# Reading a predicted interface on MksE, one step at a time

The target is the condensin complex protein MksE from Alteromonadaceae; the sequence shown may be one domain of it.

Target, MksE: MYNTDLSVEIYQTLTAGKIINNWMLNNSGQWISNPLFEEIMNNLSTYATQYEMSGQELVRNKDFVYLRKGAELSEDVKTDVTMKAALLLLMLGKYINEQNYRFSKLTEQNGGITKTDILALQEIDDVQELIEKARLKSDLYTEFKNVLINRNLLLELPGNERFILSDAGRTFYEEVVRLYLEPELHI

Starting binder, 67 residues: MNEPLDKMFDRRLKLLIKILDEGDEELYYKVMMLQVFVAIKKIAGDEEDVEEMKKEIHKLIRDVENS

The two are predicted to dock like this:
């Protein structure tokens, strides 16, 4: 039996374009279970049907849920936000490698990237060229906020504009990066 | 170190720069769209068309690098 109060919050979250992660950060920067995710997974057929009736799809795995519009995948990808997310994550991967940071910098609570890191990333020559030619905002931190932080792909740690990838952010980052780790060996 | 990853990131960024420098915004959009499609399909567990999409992406990359 679904919970009415949680179903309203789920609807408001998903329709605002936010991802619902299985794990969230509390005010102390500790991982806790997300009750919205638990509610969806405990009542999966109910929630899947609700959004299917409005022409939408709940995309889920064991780690996160998000709402995909329509039957045509191209409509979701045509939104500038999804393509910007992939580009920003690619730039972030470049930065992490240039600084010789381990991937754990992006995933662990004692790591994290800061606003200062994003300002430094902005100064990489190839990144500056992409900002100009792909017509991104010159304030790359604003792009990170709108595209990644506000949509729950990056999560803020308490107290100092420091961020780590959510499970959804990590998964999307790894799929974007993995595409290029699969070389053209047979070609 | 991360030399294979570093070269991969450099290659990828320079590819996108080359496409945009040539003024081909439609090709930029197509390359980015296909990459996002592959990611979304794998996330959703719907891998039926993924290998064909990967082949198309690699073909586009090769055509750009050879132009």
């Amino acid at each position: 039996m679904y919970n009415t109060d949680l179903s309203v919050e789920i609807y408001q979250t998903l329709t605002a374009g936010k991802i619902i992660n299985n794990w969230m950060l509390n005010n102390s920067g500790q991982w806790i279970s997300n009750p919205l995710f638990e509610e969806i997974m405990n009542n999966l057929s109910t929630y899947a049907t609700q959004y299917e009736m409005s022409g939408q799809e709940l995309v889920r795995n064991k780690d996160f849920v998000y709402l995909r519009k329509g039957a045509e995948l191209s409509e979701d990808v045509k939104t500038d936000v999804t393509m910007k997310a992939a580009l920003l994550l690619l730039m972030l991967g470049k930065y992490i490698n240039e600084q010789n940071y381990r991937f754990s910098k992006l995933t662990e609570q004692n790591g994290g990237i800061t606003k200062t890191d994003i300002l430094a990333l902005q100064e990489i020559d190839d990144v500056q060229e992409l900002i100009e030619k792909a017509r991104l905002k010159s304030d790359l931190y604003t792009e990170f906020k709108n595209v990644l932080i506000n949509r729950n792909l990056l999560l803020e740690l308490p107290g100092n504009e420091r961020f780590i990838l959510s499970d959804a952010g990590r998964t999307f980052y790894e799929e974007v990066v993995r595409l290029y780790l699969e070389p053209e060996l047979h070609i | 170190m991360n030399e294979p990853l570093d070269k991969m990131f450099d290659r990828r960024l320079k590819l996108l720069i080359k496409i945009l420098d040539e003024g081909d915004e439609e090709l930029y959009y197509k390359v980015m769209m296909l990459q996002v499609f592959v990611a979304i399909k794998k996330i959703a567990g719907d891998e039926e068309d993924v290998e064909e999409m990967k082949k198309e992406i690699h073909k586009l990359i090769r055509d750009v690098e050879n132009s």

Nothing here was tested at the bench: the structures and every effect on binding are a model's predictions.

## 1. V38Y and K42R

The parent, meaning the best design so far, is the starting binder. Both replacements sit in its helix 2. V38 has no steady contact with the target. K42 packs against the target's E175 and forms salt bridges with E175 and E182, though R178, also positive, is close by.

The double replacement is a better predicted binder, and both changes are carried forward. Y38 now packs on the target's L179. R42 keeps E175 but gives up E182. Elsewhere, the side chain of the binder's H58 gains a hydrogen bond to the backbone of L179. The new packing by Y38 may help, but the two effects can't be separated.

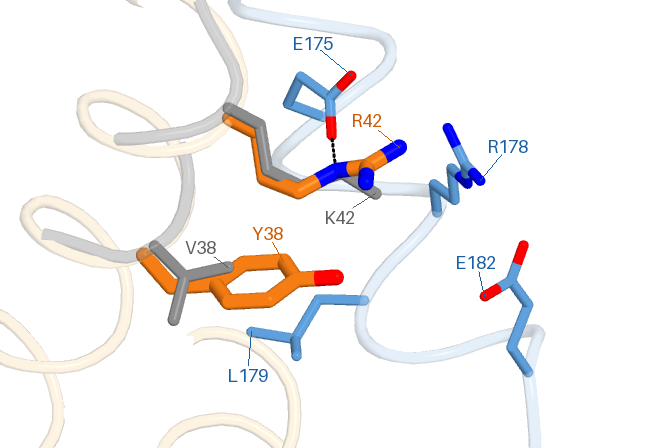
V38Y and K42R with the target's E175, R178, L179 and E182; old side chains are gray, new ones orange and target residues blue. These views use one predicted model apiece and draw its polar contacts as dashes; the discussion ignores those that don't recur across predictions.

## 2. D46E

D46 lies in the loop after helix 2 and makes no steady contact in the parent. The replacement keeps the negative charge and lengthens the side chain.

Predicted affinity is essentially unchanged, so the parent stays as it was. E46 does form a salt bridge with the target's R68, while sitting near the like-charged E57. At the same time, the binder's K54 loses its packing on L179, which may offset the gain.

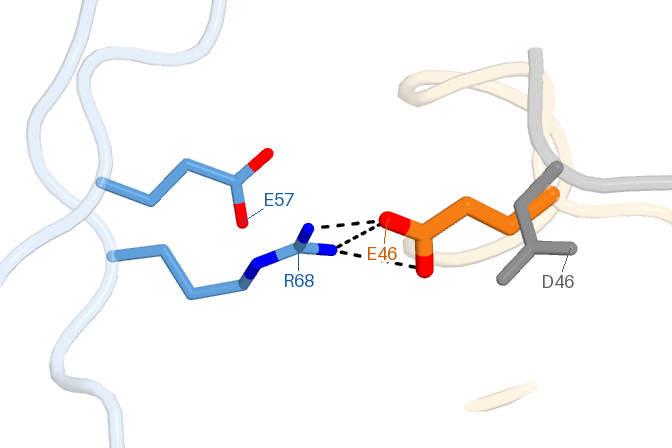
D46E beside the target's E57 and R68.

## 3. L16V, D21L and I43V

L16 and D21 are in helix 1, I43 in helix 2. L16 makes only light contact with the target's L87 and L130. D21 packs on K133 and forms a salt bridge with it, with E129 nearby. I43 packs on F64, T171, F172 and E175.

The triple replacement ranks far lower than the parent, which is kept. The model gives no reliable placement for the new side chains, so there are no new contacts to read. Leucine cannot replace the charge that D21 offers K133, which is one likely cost, but the three changes came together.

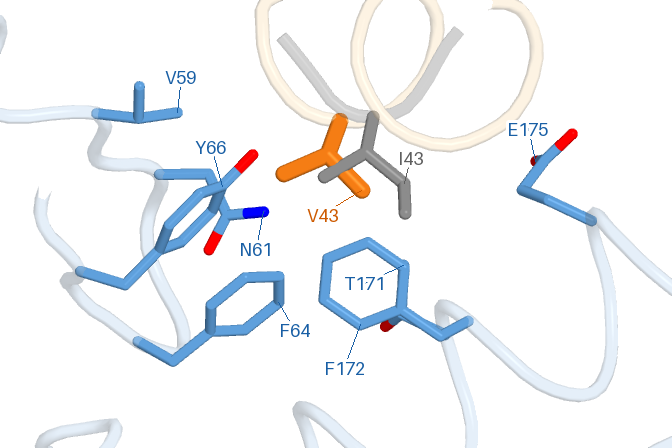
I43V among the target's V59, N61, F64, Y66, T171, F172 and E175.

## 4. K14H and I17H

Both residues are in helix 1. K14 forms a salt bridge with the target's D126. I17 packs on D126, E129 and L130.

Predicted affinity falls sharply, and neither histidine is carried forward. Again the predicted pose is too uncertain to say what they touch. Histidine is more polar than isoleucine and less dependably charged than lysine, so either position could have suffered.

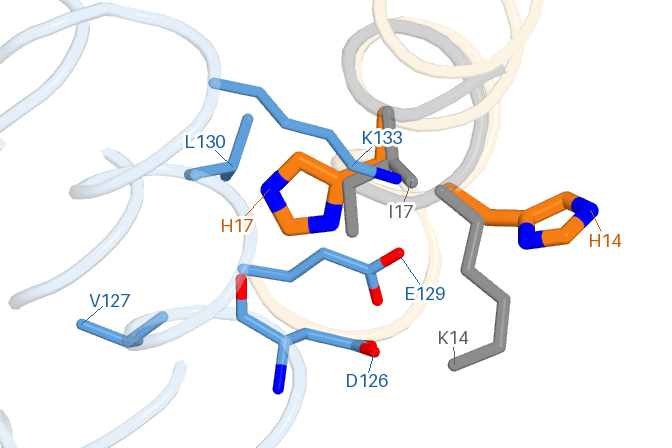
K14H and I17H, laid onto the earlier design's pose, near the target's D126, V127, E129, L130 and K133.

## 5. M33E

M33, in helix 2, has only a slight contact with the target's M83. The replacement swaps a flexible nonpolar side chain for a negatively charged one.

The new design comes out level with the parent in the prediction, and the parent stays. E33 keeps the same slight contact with M83, while K54 loses its packing on L179. A residue that touches the target so little probably has little influence, even when its charge changes.

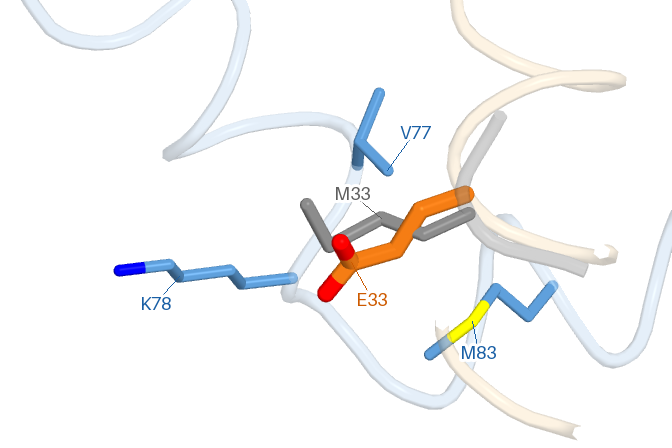
M33E near the target's V77, K78 and M83.

## 6. N2G, A39L and H58M

N2, near the start of the chain, has no steady contact. A39, in helix 2, packs on the target's F172. H58, in helix 3, uses its side chain to hydrogen-bond to the backbone of L179.

This combination is a far poorer predicted binder, and the parent stands. L39 packs on E175 and V176 instead of F172, and M58 touches L179 and E182 only lightly. Helix 1 also shifts its contacts: F9 gains L181, while M8 loses Y180. Leucine may be too bulky where alanine sat, but no single replacement can be blamed.

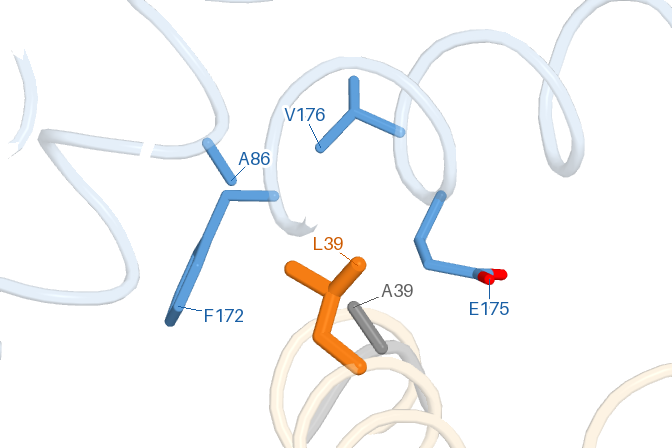
A39L near the target's A86, F172, E175 and V176.

## 7. R42T

This step returns to position 42, now alone. In the parent, R42 packs on the target's E175 and forms a salt bridge with it, with R178 nearby.

Predicted affinity decreases by a large margin, so R42 stays. T42 still packs on E175 but has no charge to pair with it. New contacts appear elsewhere, including a salt bridge between the binder's D6 and the target's K94, yet they don't make up the difference. The lost positive charge is the likely reason.

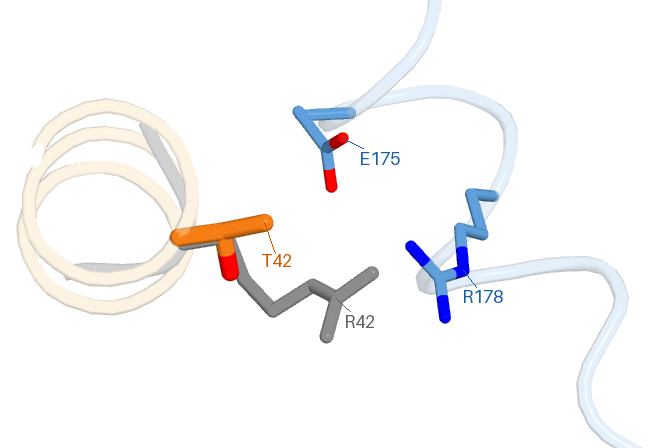
R42T beside the target's E175 and R178.

## 8. F9R

F9 is in helix 1, where its aromatic ring packs on the target's L90, G93, K94, N97 and V177. The single replacement puts a long, positively charged side chain there.

The variant ranks far below the parent, and F9 is kept. No trustworthy pose emerges for R9. Its charge probably suits neither the nonpolar L90 and V177 nor the positively charged K94.

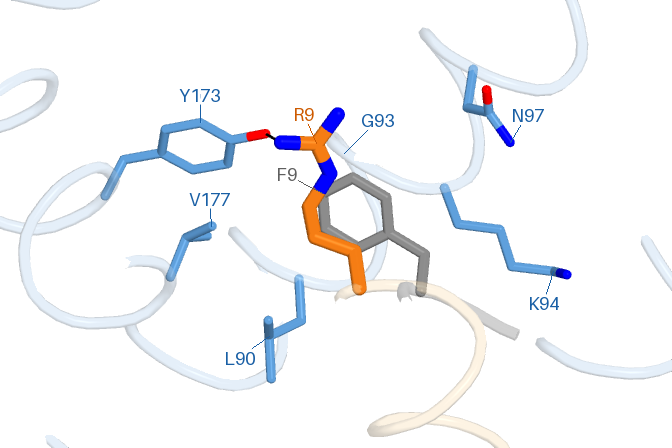
F9R with the target's L90, G93, K94, N97, Y173 and V177.

## 9. F9H, I43F and R62E

Position 9 is tried again, now with histidine. F9 has the contacts just described. I43 packs on the target's F64, T171, F172 and E175, and R62, in helix 3, has no steady contact.

The triple replacement comes out far behind in the prediction, and the parent is unchanged. H9 keeps L90, G93 and K94 and gains a hydrogen bond to Y173, but loses N97 and V177. F43 keeps its old contacts and adds Y66; E62 still touches nothing steadily. Histidine's smaller, more polar ring may fill the site less well than phenylalanine, though the other changes could also contribute.

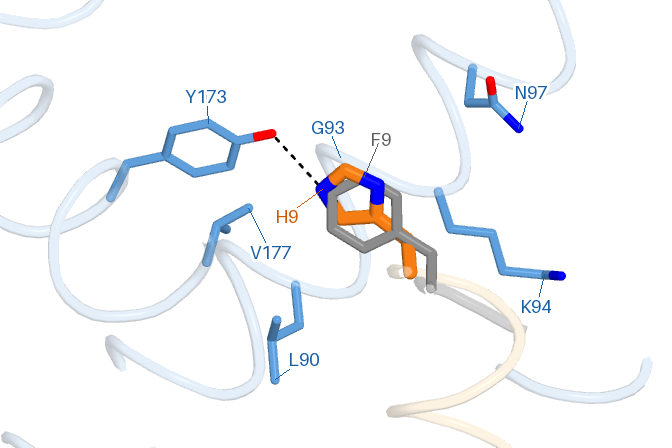
F9H with the target's L90, G93, K94, N97, Y173 and V177.

## 10. Q35V, Y38T and I57L

Q35 and Y38 are in helix 2, I57 in helix 3. Q35 packs on the target's L179 and Y180 and hydrogen-bonds to Y180. Y38 packs on L179, and I57 on L179 and Y180.

Predicted affinity rises, and all three replacements join the parent. V35 packs on V176 and Y180, T38 still packs on L179, and L57 touches L179 only lightly. In helix 1, F9 gains L181, and the side chain of R12 hydrogen-bonds to the backbone of Y180. Nonpolar valine may suit V176 better than glutamine did, but the credit belongs to the set.

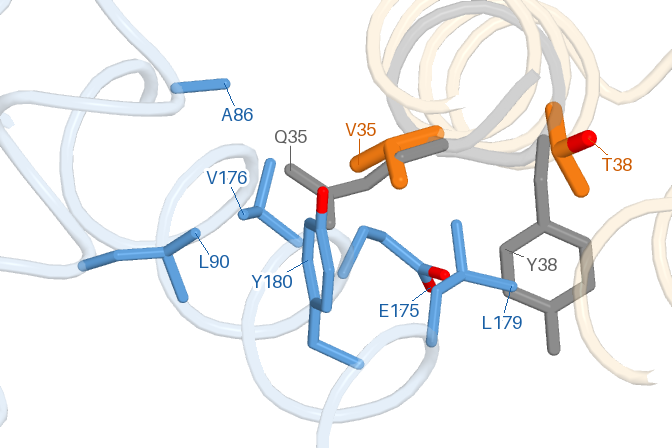
Q35V and Y38T near the target's A86, L90, E175, V176, L179 and Y180.

## 11. D46E

The loop replacement from step 2 returns in the new parent, where D46 just grazes the target's R68.

This time the variant ranks higher than the parent, and E46 is carried forward. As before, it forms a salt bridge with R68 and sits close to E57. Unlike before, no other contact is lost. The longer acidic side chain probably reaches R68 better, and the benefit seems to depend on the rest of the interface staying put.

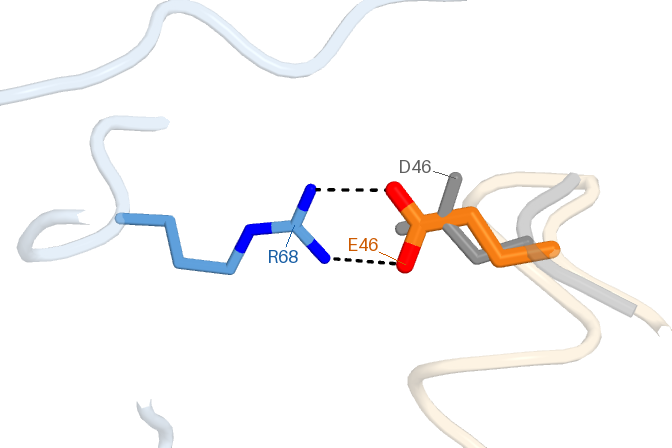
D46E beside the target's R68.

## 12. H58R

In this parent, the side chain of H58 hydrogen-bonds to the backbone of the target's L179 and E182, and also packs on P183.

With arginine there, predicted affinity barely moves, and H58 is retained. R58 keeps P183 and adds packing on E184, but the hydrogen bonds disappear and L57 loses L179. Contact between a positive side chain and the acidic E184 may compensate for what is lost.

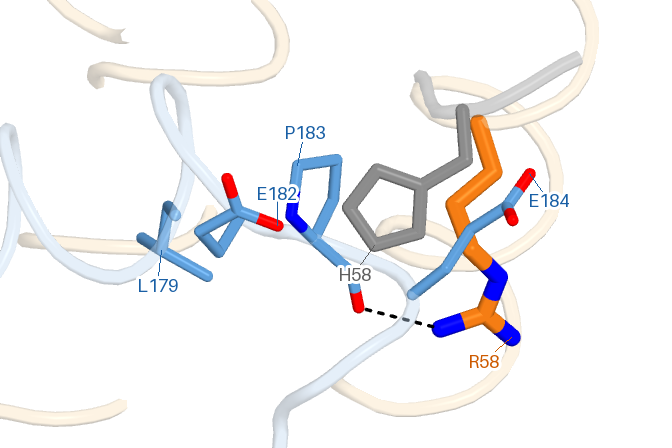
H58R near the target's L179, E182, P183 and E184.

## 13. N2L, D6H and L20R

N2 now packs on the target's H186. D6, in helix 1, packs on N97, and L20, in the same helix, packs on K133 and A134.

The result is a much poorer predicted binder, and none of the three is kept. L2 only brushes E184, and H6 still packs on N97. R20 packs on K133 and its side chain hydrogen-bonds to that residue's backbone, but it also sits near R135. Adding positive charge beside K133 and R135 is a plausible cost, though not an isolated one.

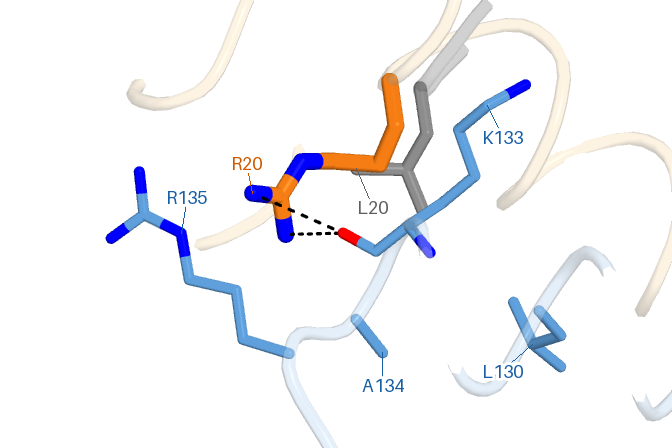
L20R near the target's L130, K133, A134 and R135.

## 14. V36T and D49G

V36, in helix 2, packs on the target's T82 and M83. D49, in a loop, has no steady contact.

The pair ranks lower than the parent, which is kept. T36 holds on to T82 but loses M83, and the binder's F37 loses L73. G49 still has no steady contact. Threonine is more polar than valine and may suit M83 less well, but the loop change could also matter.

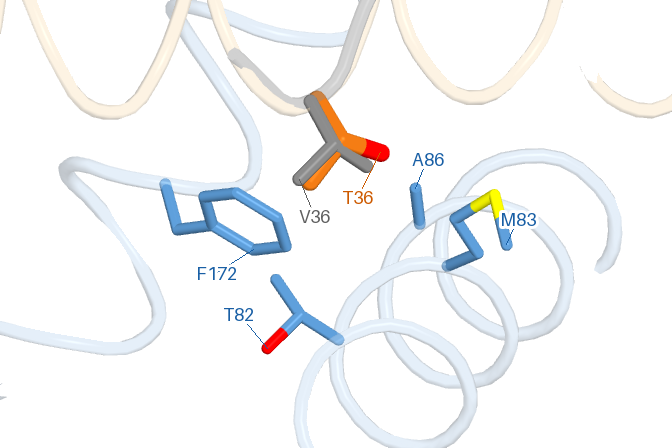
V36T near the target's T82, M83, A86 and F172.

## 15. M8F, V36T and H58M

V36T appears again, in other company. M8, in helix 1, packs on the target's L181. V36 and H58 have the contacts already described.

Predicted affinity drops a long way, and the parent holds. F8 packs on V177, Y180 and L181, more than M8 did, and T36 keeps both T82 and M83. M58 only skims E184, F9 loses L181, and D6 loses N97. The contacts don't single out a cause, but a broader contact at position 8 is evidently not enough.

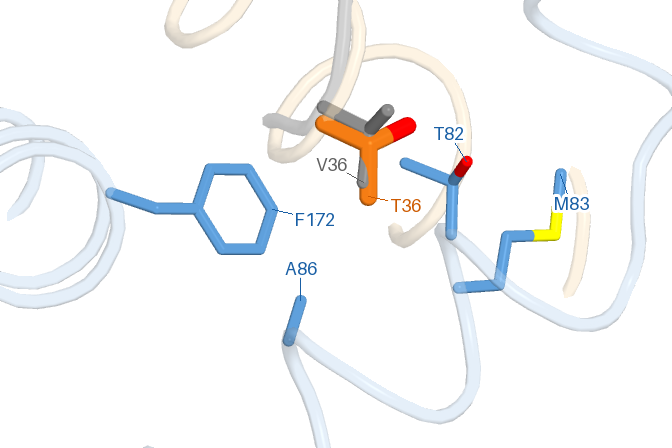
V36T near the target's T82, M83, A86 and F172.

## 16. L5I, L13T and K54R

L5 and L13 are in helix 1, K54 in helix 3. L5 packs on the target's N97, L13 on K94 and L130, and K54 on L179 with R178 nearby.

The triple replacement falls behind the parent in the prediction and is dropped. I5 keeps N97, and R54 keeps L179 while adding a salt bridge with E182. T13 makes only light contacts, and the binder's V35 and I61 both lose Y180. Threonine, smaller and more polar than leucine, may leave L130 poorly covered.

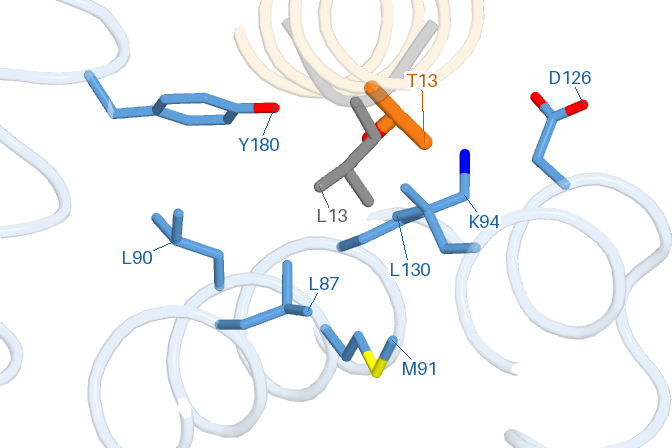
L13T near the target's L87, L90, M91, K94, D126, L130 and Y180.

## 17. N2W and I17K

N2 packs on the target's H186. I17 packs on D126, E129 and L130, two acids and a leucine.

The variant is a far poorer predicted binder, so both original residues stay. K17 forms salt bridges with D126 and E129 but no longer packs on L130, and W2 finds no steady contact. The lost nonpolar packing may outweigh the new charge pairs, though N2W may share the blame.

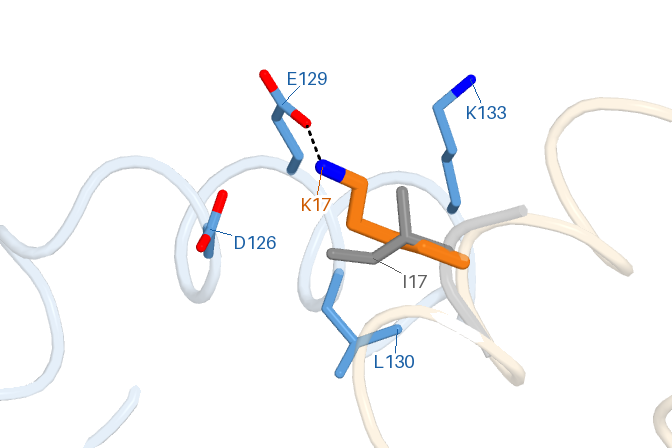
I17K near the target's D126, E129, L130 and K133.

## 18. V36T and T38V

Both residues are in helix 2. V36 packs on the target's T82 and M83, and T38 packs on L179.

Predicted affinity falls heavily, and the parent is kept. Yet T36 and V38 hold all the contacts of the residues they replace, and K54 even gains a salt bridge with E182. The contacts do not explain this result.

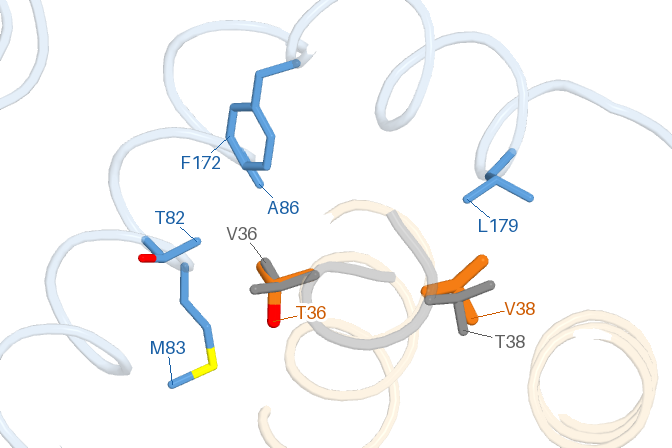
V36T and T38V near the target's T82, M83, A86, F172 and L179.

## The best design

The overall best is the design from step 11. It differs from the start by Q35V, V38T, K42R, D46E and I57L, and its predicted affinity is far higher.

Final binder: MNEPLDKMFDRRLKLLIKILDEGDEELYYKVMMLVVFTAIKRIAGEEEDVEEMKKELHKLIRDVENS

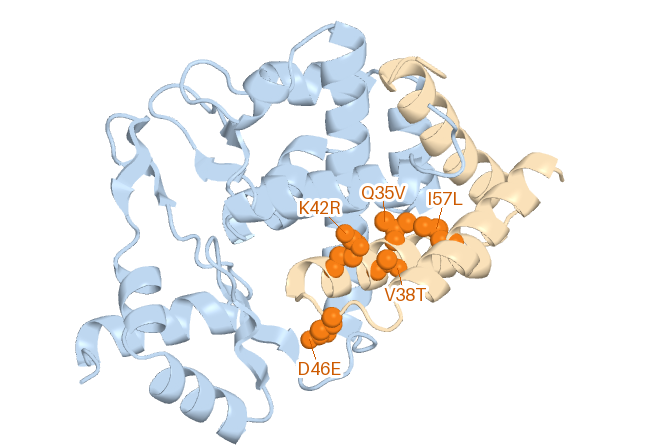
The whole final complex, with the target pale blue, the binder pale orange and the side chains that differ from the start as orange spheres.

## What this target wants from a binder

The predictions favor a nonpolar face on helix 1. F9 has the clearest case: arginine alone costs a great deal there, and histidine fares badly in a set. I17 should probably stay nonpolar against L130, since histidine and lysine both appear in much poorer combinations. L13 and L20 look similar, on thinner evidence.

Charge works best where it has a partner. Position 42 wants a positive side chain facing E175; losing it is costly even when nothing else changes. Position 46 favors glutamate, which can reach R68, although its benefit appears in only one of two backgrounds. K14 facing D126 and D21 facing K133 are sensible pairs to keep, but neither was tested alone.

On helix 2, valine at 35 and threonine at 38 belong to a successful set, without separate proof for either. Keeping V36 is prudent, because V36T appears only in poorer combinations. A39 and I43 also look best left alone, with the same caution. Positions 33 and 58 are more forgiving: M33E and H58R each change little.

The main things to avoid are polar or charged replacements in the nonpolar patches, and extra positive charge near K133 and R135. A new contact is not a gain in itself: several variants add salt bridges or packing and still rank lower.